Substitutions in a minibinder against an Alteromonas 2OG-Fe(II) oxygenase

The target was a 2OG-Fe(II) oxygenase from Alteromonas: MIDGMNSQLSQADIKAAFDKEKKVRIKSFLTQEHAEKLLLSLTNDVSFEMALVRGGRYESISQSAWKAMDNQAKQAVNTEVMSNAAKGIGFVYGRHLVTSTERIAQMSKFYDWINSEAILQWARELSGFDDICTASVQATRYTPGQFLTRHQDVVEREQRRLAYVVNLAPQWHPDWGGLLQFYEEDGTTTESWAPEFNTLSLFDVKHIHSVSYVTPFAQQPRYALTGWFKAI

The starting minibinder was: MTIEEIVSRIKDILDSSPDSIDKKALQELHDEHFDELEKYLVERGKVDKDNFEQFMRNAILNGAKEIIKDLFGL

Computed backbone of the complex, before any changes:
């Protein structure tokens, strides 16, 4: 039994699903109480920076820095992001990096939980990546107009093994976008997963995937806790 | 190989077809010369060191030819 994880999950079924495609979608992943506490903290405590790509650079713009920009400067940023996305590269979404020095209590607790030996051993046994020894964490928030274009998470320098997304937006309607989509190299979409509340998406970092454009009619932000299980 | 020779090889791969790139060939050349290419692009202010690997992998994956050309001044 792993504290904070739903005790009714079939570990054998999860492993069988992962073995088949090196990815798995696990509904009702956390205990309901754990998931609700995390959502409350994401909505009340976390300040998200705008993460994006400009030129060949990954940037983060704080809320205060964004507010200080005039409308013409804001429009220039938006135009560049969209132009690069049309050419096949980039993203824009809200991000809060969570490290071992995190001061927000529920985010610090999640960091310690995902890095606990119980969870790391669970990830090793599930995936067969016996060298998993840490997990990175970021809180994410997608609002209308935000997206993450098609990519792989492979970074050899970081020794990433698995990507995880704990979805925490309640009652997300699939037509609102923000779907985790998987692709073959030729661009064929193979699966599309709505970010259903308290669902873990867990997959080998080699999988090509995106988060689809969040539509103007989405009625709330798409919240998640996400990161990578790593061998360093 | 010199950095000038490596960039010339990148140009040849990018120019080998008007509508696409040989993604495997480009990824292999990039991986072979990763440190030299990283240094070259970082020194010219084109990429950040911490993000270069992921940026290039995904630009190649998506066939973002114009973005890659712009990085190398091609």
């Amino acid at each position: 039994m792993i504290d904070g994880m739903n005790s009714q999950l079939s570990q054998a079924d999860i492993k069988a699903a992962f073995d088949k495609e090196k990815k798995v979608r696990i509904k009702s992943f956390l205990t309901q109480e754990h998931a609700e506490k995390l959502l409350l903290s994401l909505t009340n405590d976390v300040s998200f920076e705008m993460a994006l790509v400009r030129g060949g650079r990954y940037e983060s713009i704080s809320q205060s820095a964004w507010k200080a920009m005039d409308n013409q400067a804001k429009q220039a940023v938006n135009t560049e992001v969209m132009s690069n996305a049309a050419k096949g590269i980039g993203f824009v979404y809200g991000r809060h990096l969570v490290t071992s020095t995190e001061r927000i209590a529920q985010m610090s607790k999640f960091y310690d939980w995902i890095n606990s030996e119980a969870i790391l051993q669970w990830a090793r046994e599930l995936s067969g990546f016996d060298d998993i020894c840490t997990a990175s964490v970021q809180a994410t928030r997608y609002t209308p107009g935000q997206f993450l274009t098609r990519h792989q998470d492979v970074v050899e320098r970081e020794q990433r093994r698995l990507a995880y997304v704990v979805n925490l937006a309640p009652q997300w309607h699939p037509d609102w976008g923000g779907l985790l989509q998987f692709y073959e190299e030729d661009g064929t979409t193979t699966e599309s997963w709505a970010p259903e509340f308290n669902t873990l998406s867990l997959f080998d970092v080699k999988h090509i995937h995106s988060v689809s454009y969040v539509t103007p009619f989405a009625q709330q932000p798409r919240y998640a806790l996400t990161g990578w299980f790593k061998a360093i | 190989m010199t950095i000038e020779e490596i960039v010339s090889r990148i140009k040849d791969i990018l120019d080998s077809s008007p509508d696409s790139i040989d993604k495997k060939a480009l990824q292999e050349l990039h991986d072979e010369h990763f440190d030299e290419l990283e240094k070259y692009l970082v020194e010219r202010g084109k990429v950040d060191k911490d993000n270069f690997e992921q940026f290039m992998r995904n630009a190649i994956l998506n066939g973002a030819k114009e973005i890659i050309k712009d990085l190398f001044g091609l």

Every structure and outcome here was computed, by predicting the complex and assessing its interface, and none was measured.

1. The first design changed the binder by Q54→L and N58→S, in helix 3. Both old residues hydrogen-bonded to the backbone of target Q152, and Q54 also to target R160. Predicted affinity fell, so the start remained the working design. Leucine packed against target D153 and V155, while serine only grazed the surface, suggesting that hydrogen bonds had been given up for too little in return.

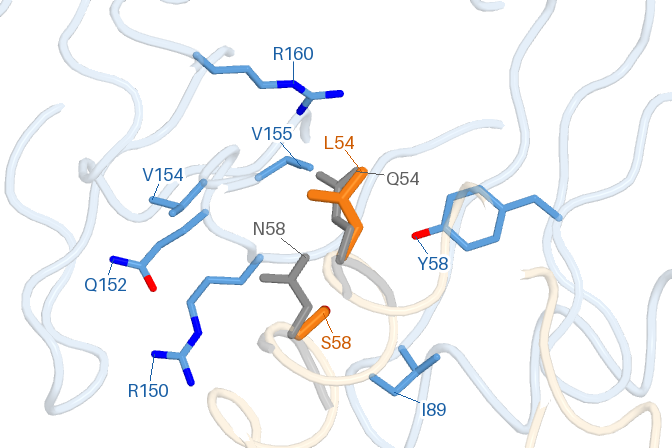
Q54→L and N58→S near target Q152, V155 and R160, with old side chains gray, new ones orange and target residues blue. In every panel, a dashed line is a polar contact in that particular model; the text follows the consensus of the predictions, so the two can differ.

2. Next came K23→Y in helix 2 and L71→H in helix 4. The lysine sat near the like charge of target R150, and the leucine brushed target G56. This design underperformed in silico. Neither new residue held a contact, and binder Q54 lost its bond to target R160, for no evident reason.

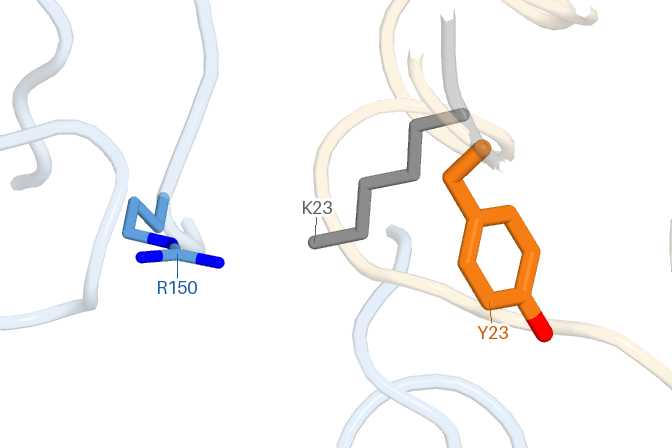
K23→Y beside target R150.

3. S17→P and S20→G altered two loop residues with no lasting target contact. The predicted effect was about neutral, and the pair was not kept. Both positions stayed off the interface, which probably explains their tolerance.

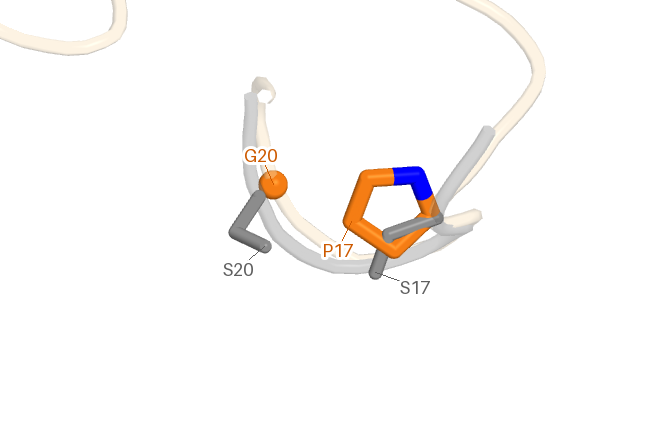
S17→P and S20→G, with no target residue near enough to draw.

4. F34→W, E53→H and F55→Q were tried together. F34 skimmed target R157, E53 bonded to the backbone of target E156 and R157, and F55 lay across target V53, G55, G56, Y58 and I89. The result was a far poorer predicted binder, with no reliable placement. Polar glutamine may have suited that largely nonpolar patch badly, though it was not tested alone.

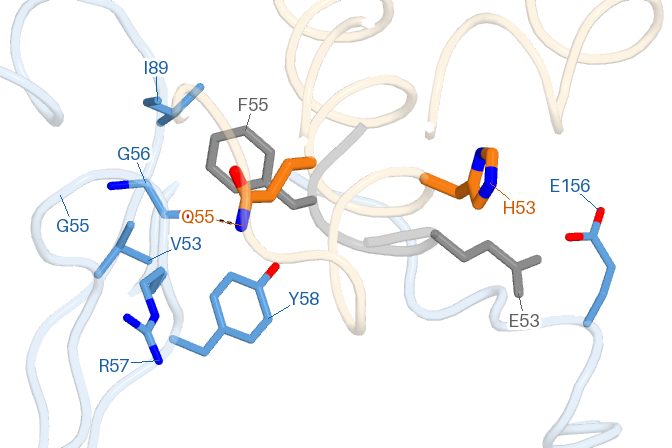
F55→Q and E53→H with target V53, Y58, I89 and E156.

5. F55→L changed the same ring, while L61→V shortened a helix 3 residue resting on target H151 and I208. The predicted effect was negative. L55 no longer reached target V53 or G55, and V61 exchanged target H151 for Q152. The smaller side chains plausibly left surface uncovered that no neighbor took over.

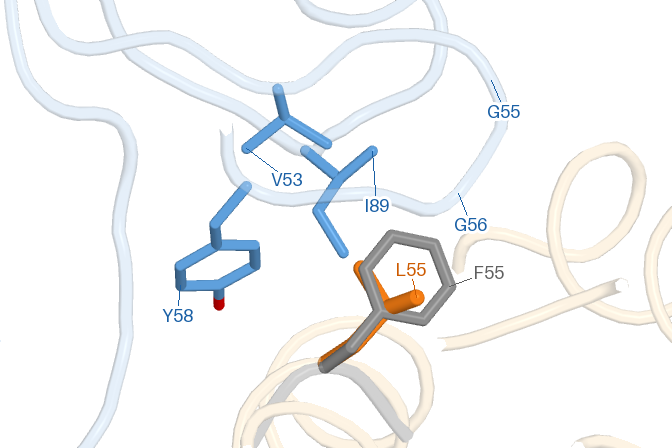
F55→L with target V53, G55, G56, Y58 and I89.

6. Helix 3 then received E53→M, R57→W and N62→E. E53 held the target backbone at E156 and R157, binder R57 touched target V154, and N62 hydrogen-bonded to target G88 and R150. Predicted affinity fell sharply, and the binder's position became uncertain. Disturbing two sets of backbone hydrogen bonds at once was a possible cause.

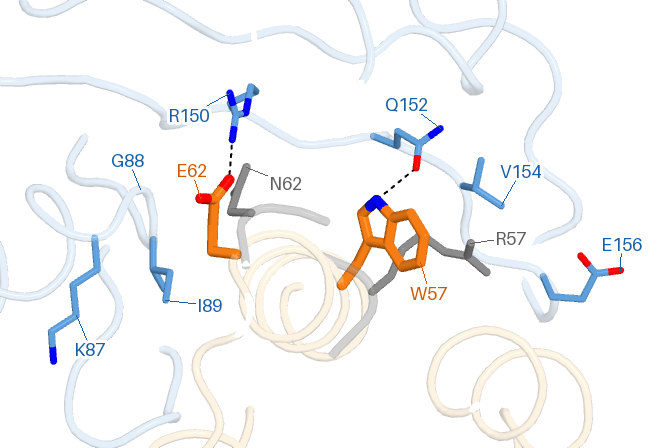
N62→E and R57→W near target G88, R150 and V154.

7. R57→F and I67→Y replaced the binder arginine beside target V154 and a helix 4 isoleucine lying against target K87 and I89. The design underperformed badly in silico. No trustworthy complex emerged, so contacts could not show which ring was responsible.

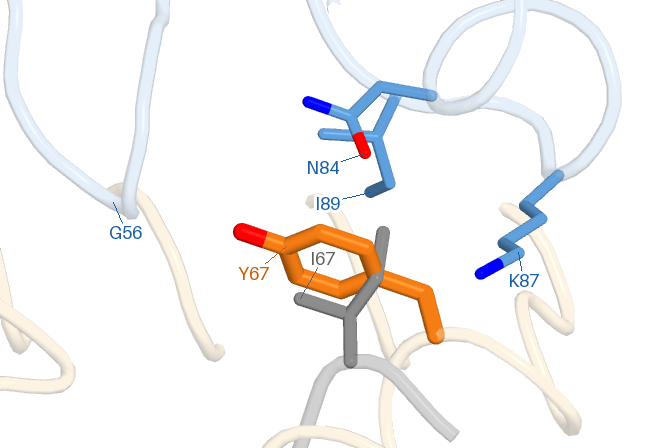
I67→Y with target G56, N84, K87 and I89.

8. This design combined E38→D, N51→I and Q54→R. E38 formed a salt bridge with target R157, N51 leaned on target Y58, and Q54 bonded to target Q152 and R160. The predicted effect was strongly negative, leaving no dependable binding mode. An arginine near target R160 might have been repelled, although the other substitutions could have contributed.

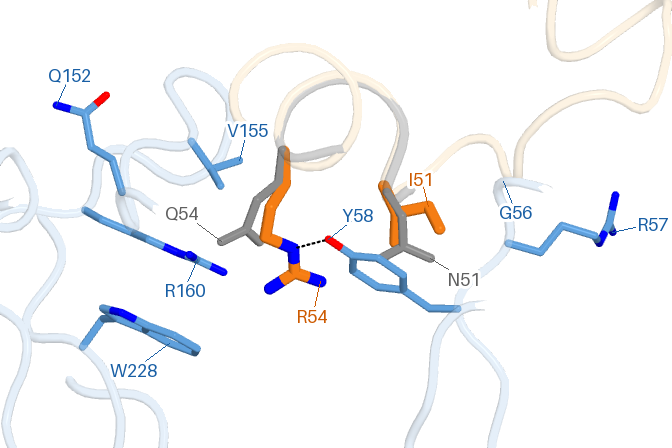
Q54→R and N51→I near target Y58, Q152 and R160.

9. D48→T, E53→D and N62→S changed a loop residue salt-bridged to target R57 and the helix 3 residues bonded to target E156, R157, G88 and R150. This made a poorer predicted binder. T48 lost the bridge, D53 held only the backbone of target E156, and S62 kept only target G88. The shorter side chains at 53 and 62 probably lacked reach.

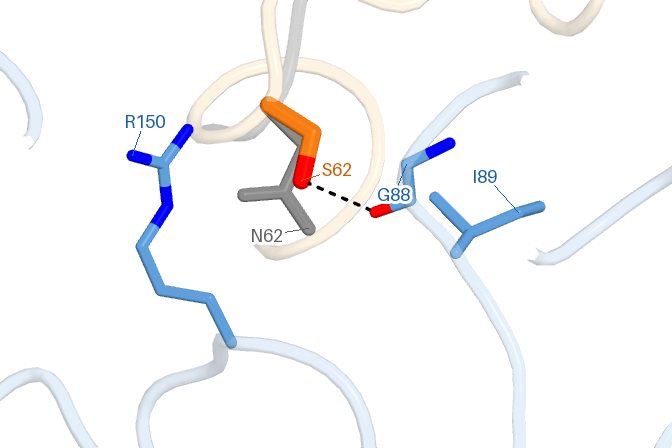
N62→S with target G88, I89 and R150.

10. E38→D, I67→F and L71→F followed. E38 paired with target R157, I67 touched target K87 and I89, and L71 grazed target G56. Predicted affinity dropped. F67 met target I89 and F71 met target G56, but D38 made no steady contact, so the new packing may not have repaid the lost salt bridge.

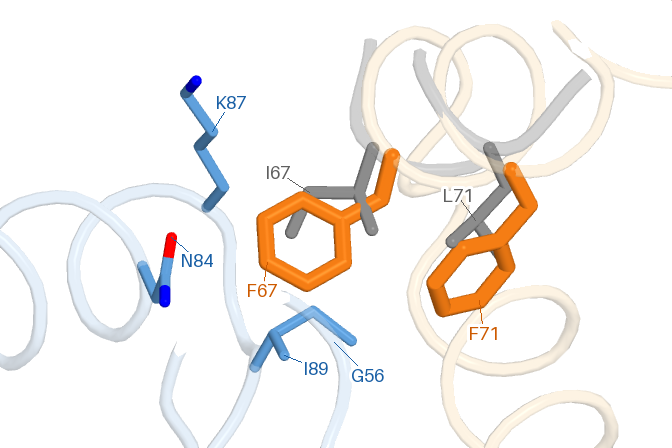
I67→F and L71→F near target G56, K87 and I89.

11. D48→N and N58→Q altered the partner of target R57 and the asparagine touching target H151 and Q152. Predicted affinity rose, and this became the working design. N48 traded its salt bridge for a hydrogen bond to the backbone of target Y58. Q58 bonded to target T149 and the backbone of G88, G90 and R150. Its extra methylene likely brought the amide within reach, though neither substitution was tested alone.

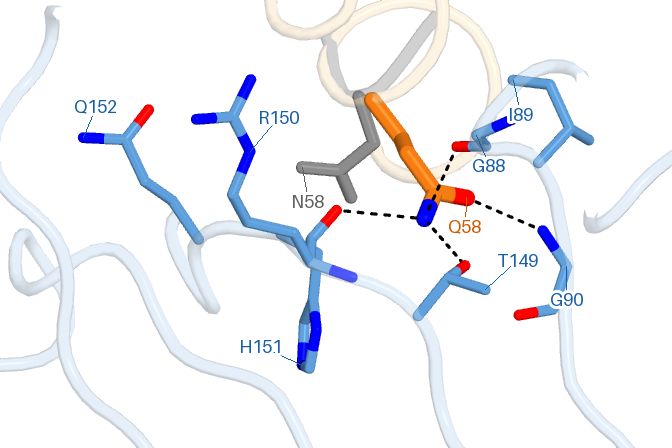
N58→Q among target G88, G90, T149, R150 and H151.

12. Onto that design went K49→Q, F55→E and N62→Q. K49 lightly touched target R157, F55 covered the patch around target V53 and Y58, and N62 bonded to target G88 and R150. The design was a much poorer predicted binder and could not be placed with confidence. Burying a carboxylate on the nonpolar patch was one plausible cost.

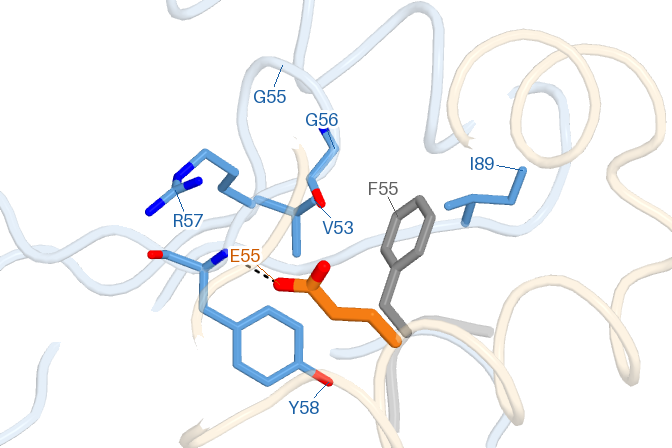
F55→E with target V53, G56, Y58 and I89.

13. E38→K, Q54→Y and F55→V changed the partner of target R157, the glutamine contacting target Y58, V155 and R160, and the ring over the nonpolar patch. Predicted affinity fell steeply, with no credible arrangement to inspect. Lysine may have repelled target R157, and valine may have left the patch exposed.

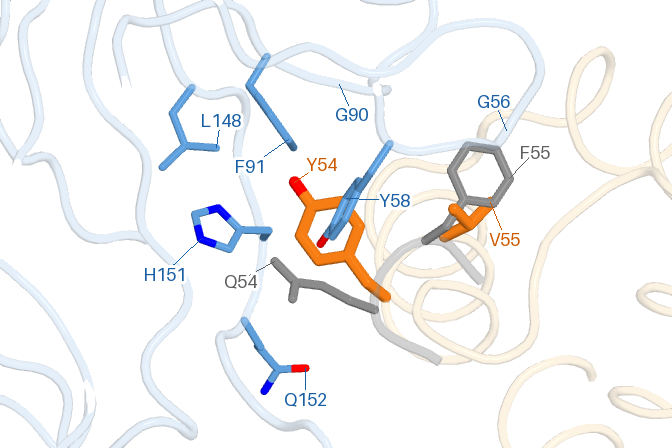
Q54→Y and F55→V near target Y58, F91 and H151.

14. N51→F, Q54→W and F55→I all lay in helix 3. Each old residue touched target Y58, with F55 spanning the surrounding patch. The trio outperformed the working design in silico and was carried forward. F51 now covered target V53, G56, R57, Y58 and F91, W54 packed against target I89, F91, H151 and V155, and I55 kept only target I89. The ring at 51 apparently took over much of the job of F55.

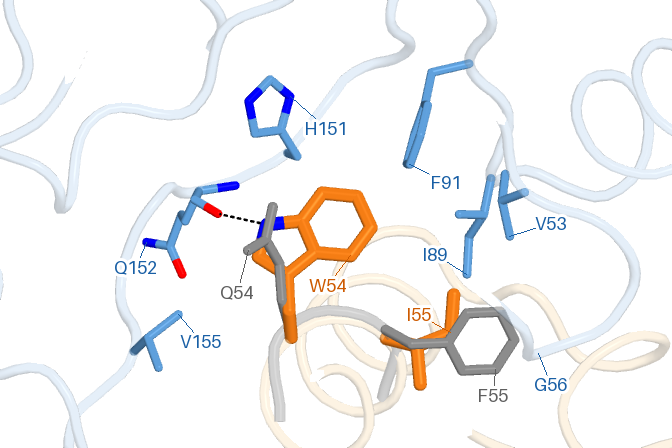
Q54→W and F55→I with target I89, F91, H151 and V155.

15. V47→Y, W54→N and E66→Q replaced a loop valine on target G56, the new tryptophan beside target F91 and H151, and a helix 4 glutamate against target K87. The predicted effect was large and negative, and the binding geometry was unresolved. Removing the broad indole surface was a likely contributor.

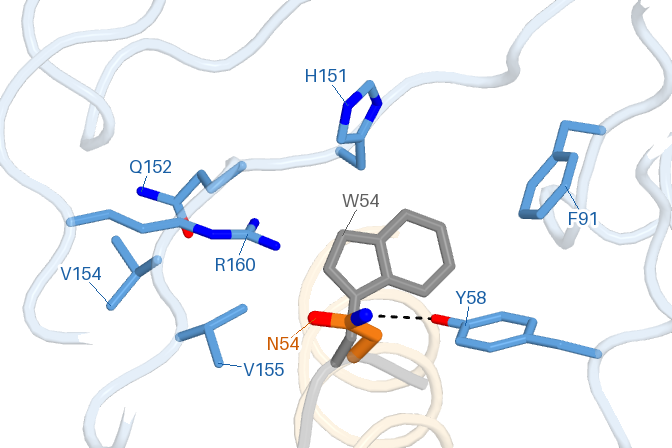
W54→N near target F91, H151 and V155.

16. E38→D and V47→Q revisited the contacts with target R157 and G56. The pair underperformed in silico. D38 kept the salt bridge this time, and Q47 bonded to the backbone of target G56. However, binder N48, F51 and W54 lost packing against target R57, G56 and I89, respectively, so the cost may have been indirect.

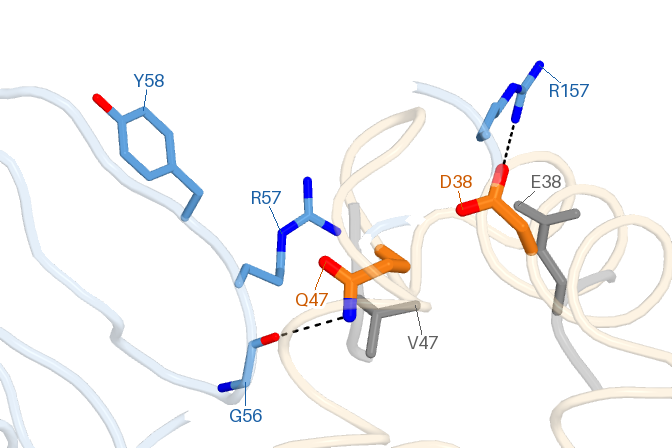
V47→Q and E38→D with target G56, R57 and R157.

17. F34→L and I67→F changed residues resting on target R157 and on target K87 and I89, respectively. This was a better predicted binder and became the working design. L34 kept its contact, F67 spanned target G55, G56 and I89, and binder D35 and D50 gained salt bridges to target R157. F67 reached further than in design 10, perhaps using room vacated by F55, but the credit belonged to the pair.

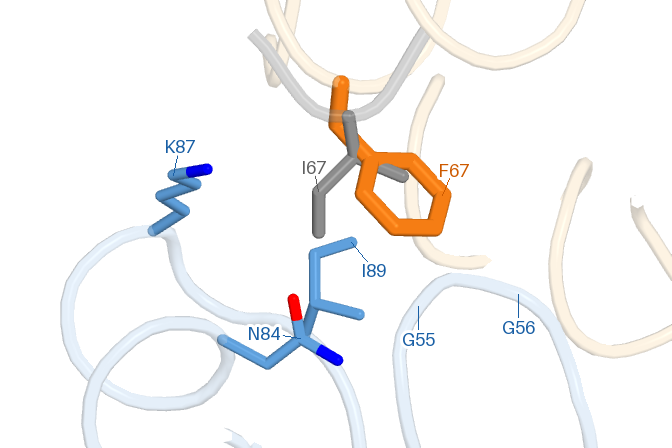
I67→F with target G55, G56, K87 and I89.

18. F51→H and N62→D altered the ring covering the patch from target V53 to F91 and the amide bonded to target G88 and R150. Predicted affinity fell, and neither was kept. H51 retained only target Y58, while D62 gained a salt bridge to target R150 but lost its backbone hydrogen bonds. The charge pair seemingly could not offset those losses.

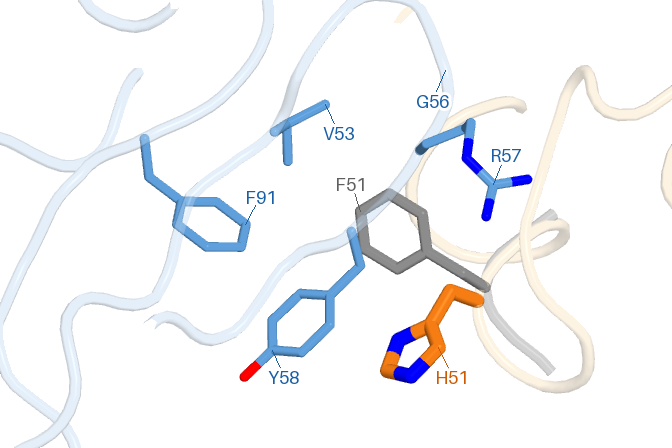
F51→H with target V53, G56, R57, Y58 and F91.

Design 17 was the best overall and a far better predicted binder than the start. It carried F34→L, D48→N, N51→F, Q54→W, F55→I, N58→Q and I67→F.

Its sequence was: MTIEEIVSRIKDILDSSPDSIDKKALQELHDEHLDELEKYLVERGKVNKDFFEWIMRQAILNGAKEFIKDLFGL

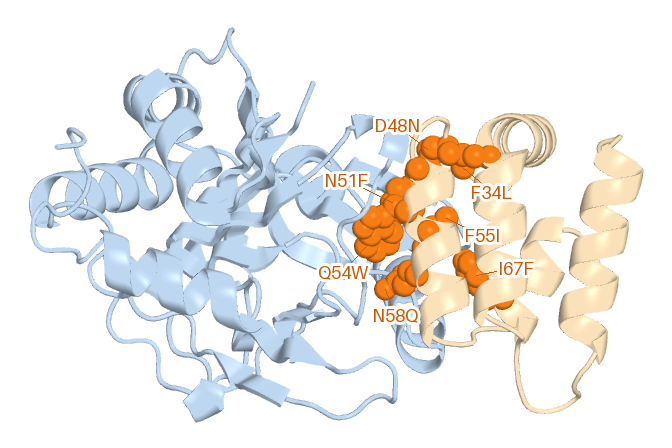
The final complex, with the target pale blue, the binder pale orange and side chains that differ from the start as orange spheres.

For this target, the predictions favored an interface carried by binder helix 3, with broad aromatic coverage: F51 over target V53, Y58 and F91, W54 against target F91, L148, H151 and V155, and, from helix 4, F67 over target G55, G56 and I89. They also favored neutral amides able to reach the target backbone, at binder N48, Q58 and N62. Around these, binder E53 held the backbone of target E156, L61 covered target H151 and I208, and the acids D35, E38 and D50 paired with target R157.

The predictions disfavored designs with shorter side chains at binder 38, 53, 58, 61 or 62, a positive charge at 38 or 54, an acid at 62, or polar replacements for the rings at 51, 54 or 55. A smaller residue at 55 was favored only alongside new rings at 51 and 54. Because substitutions always came in groups, these preferences are inferences, best supported in the combinations tried.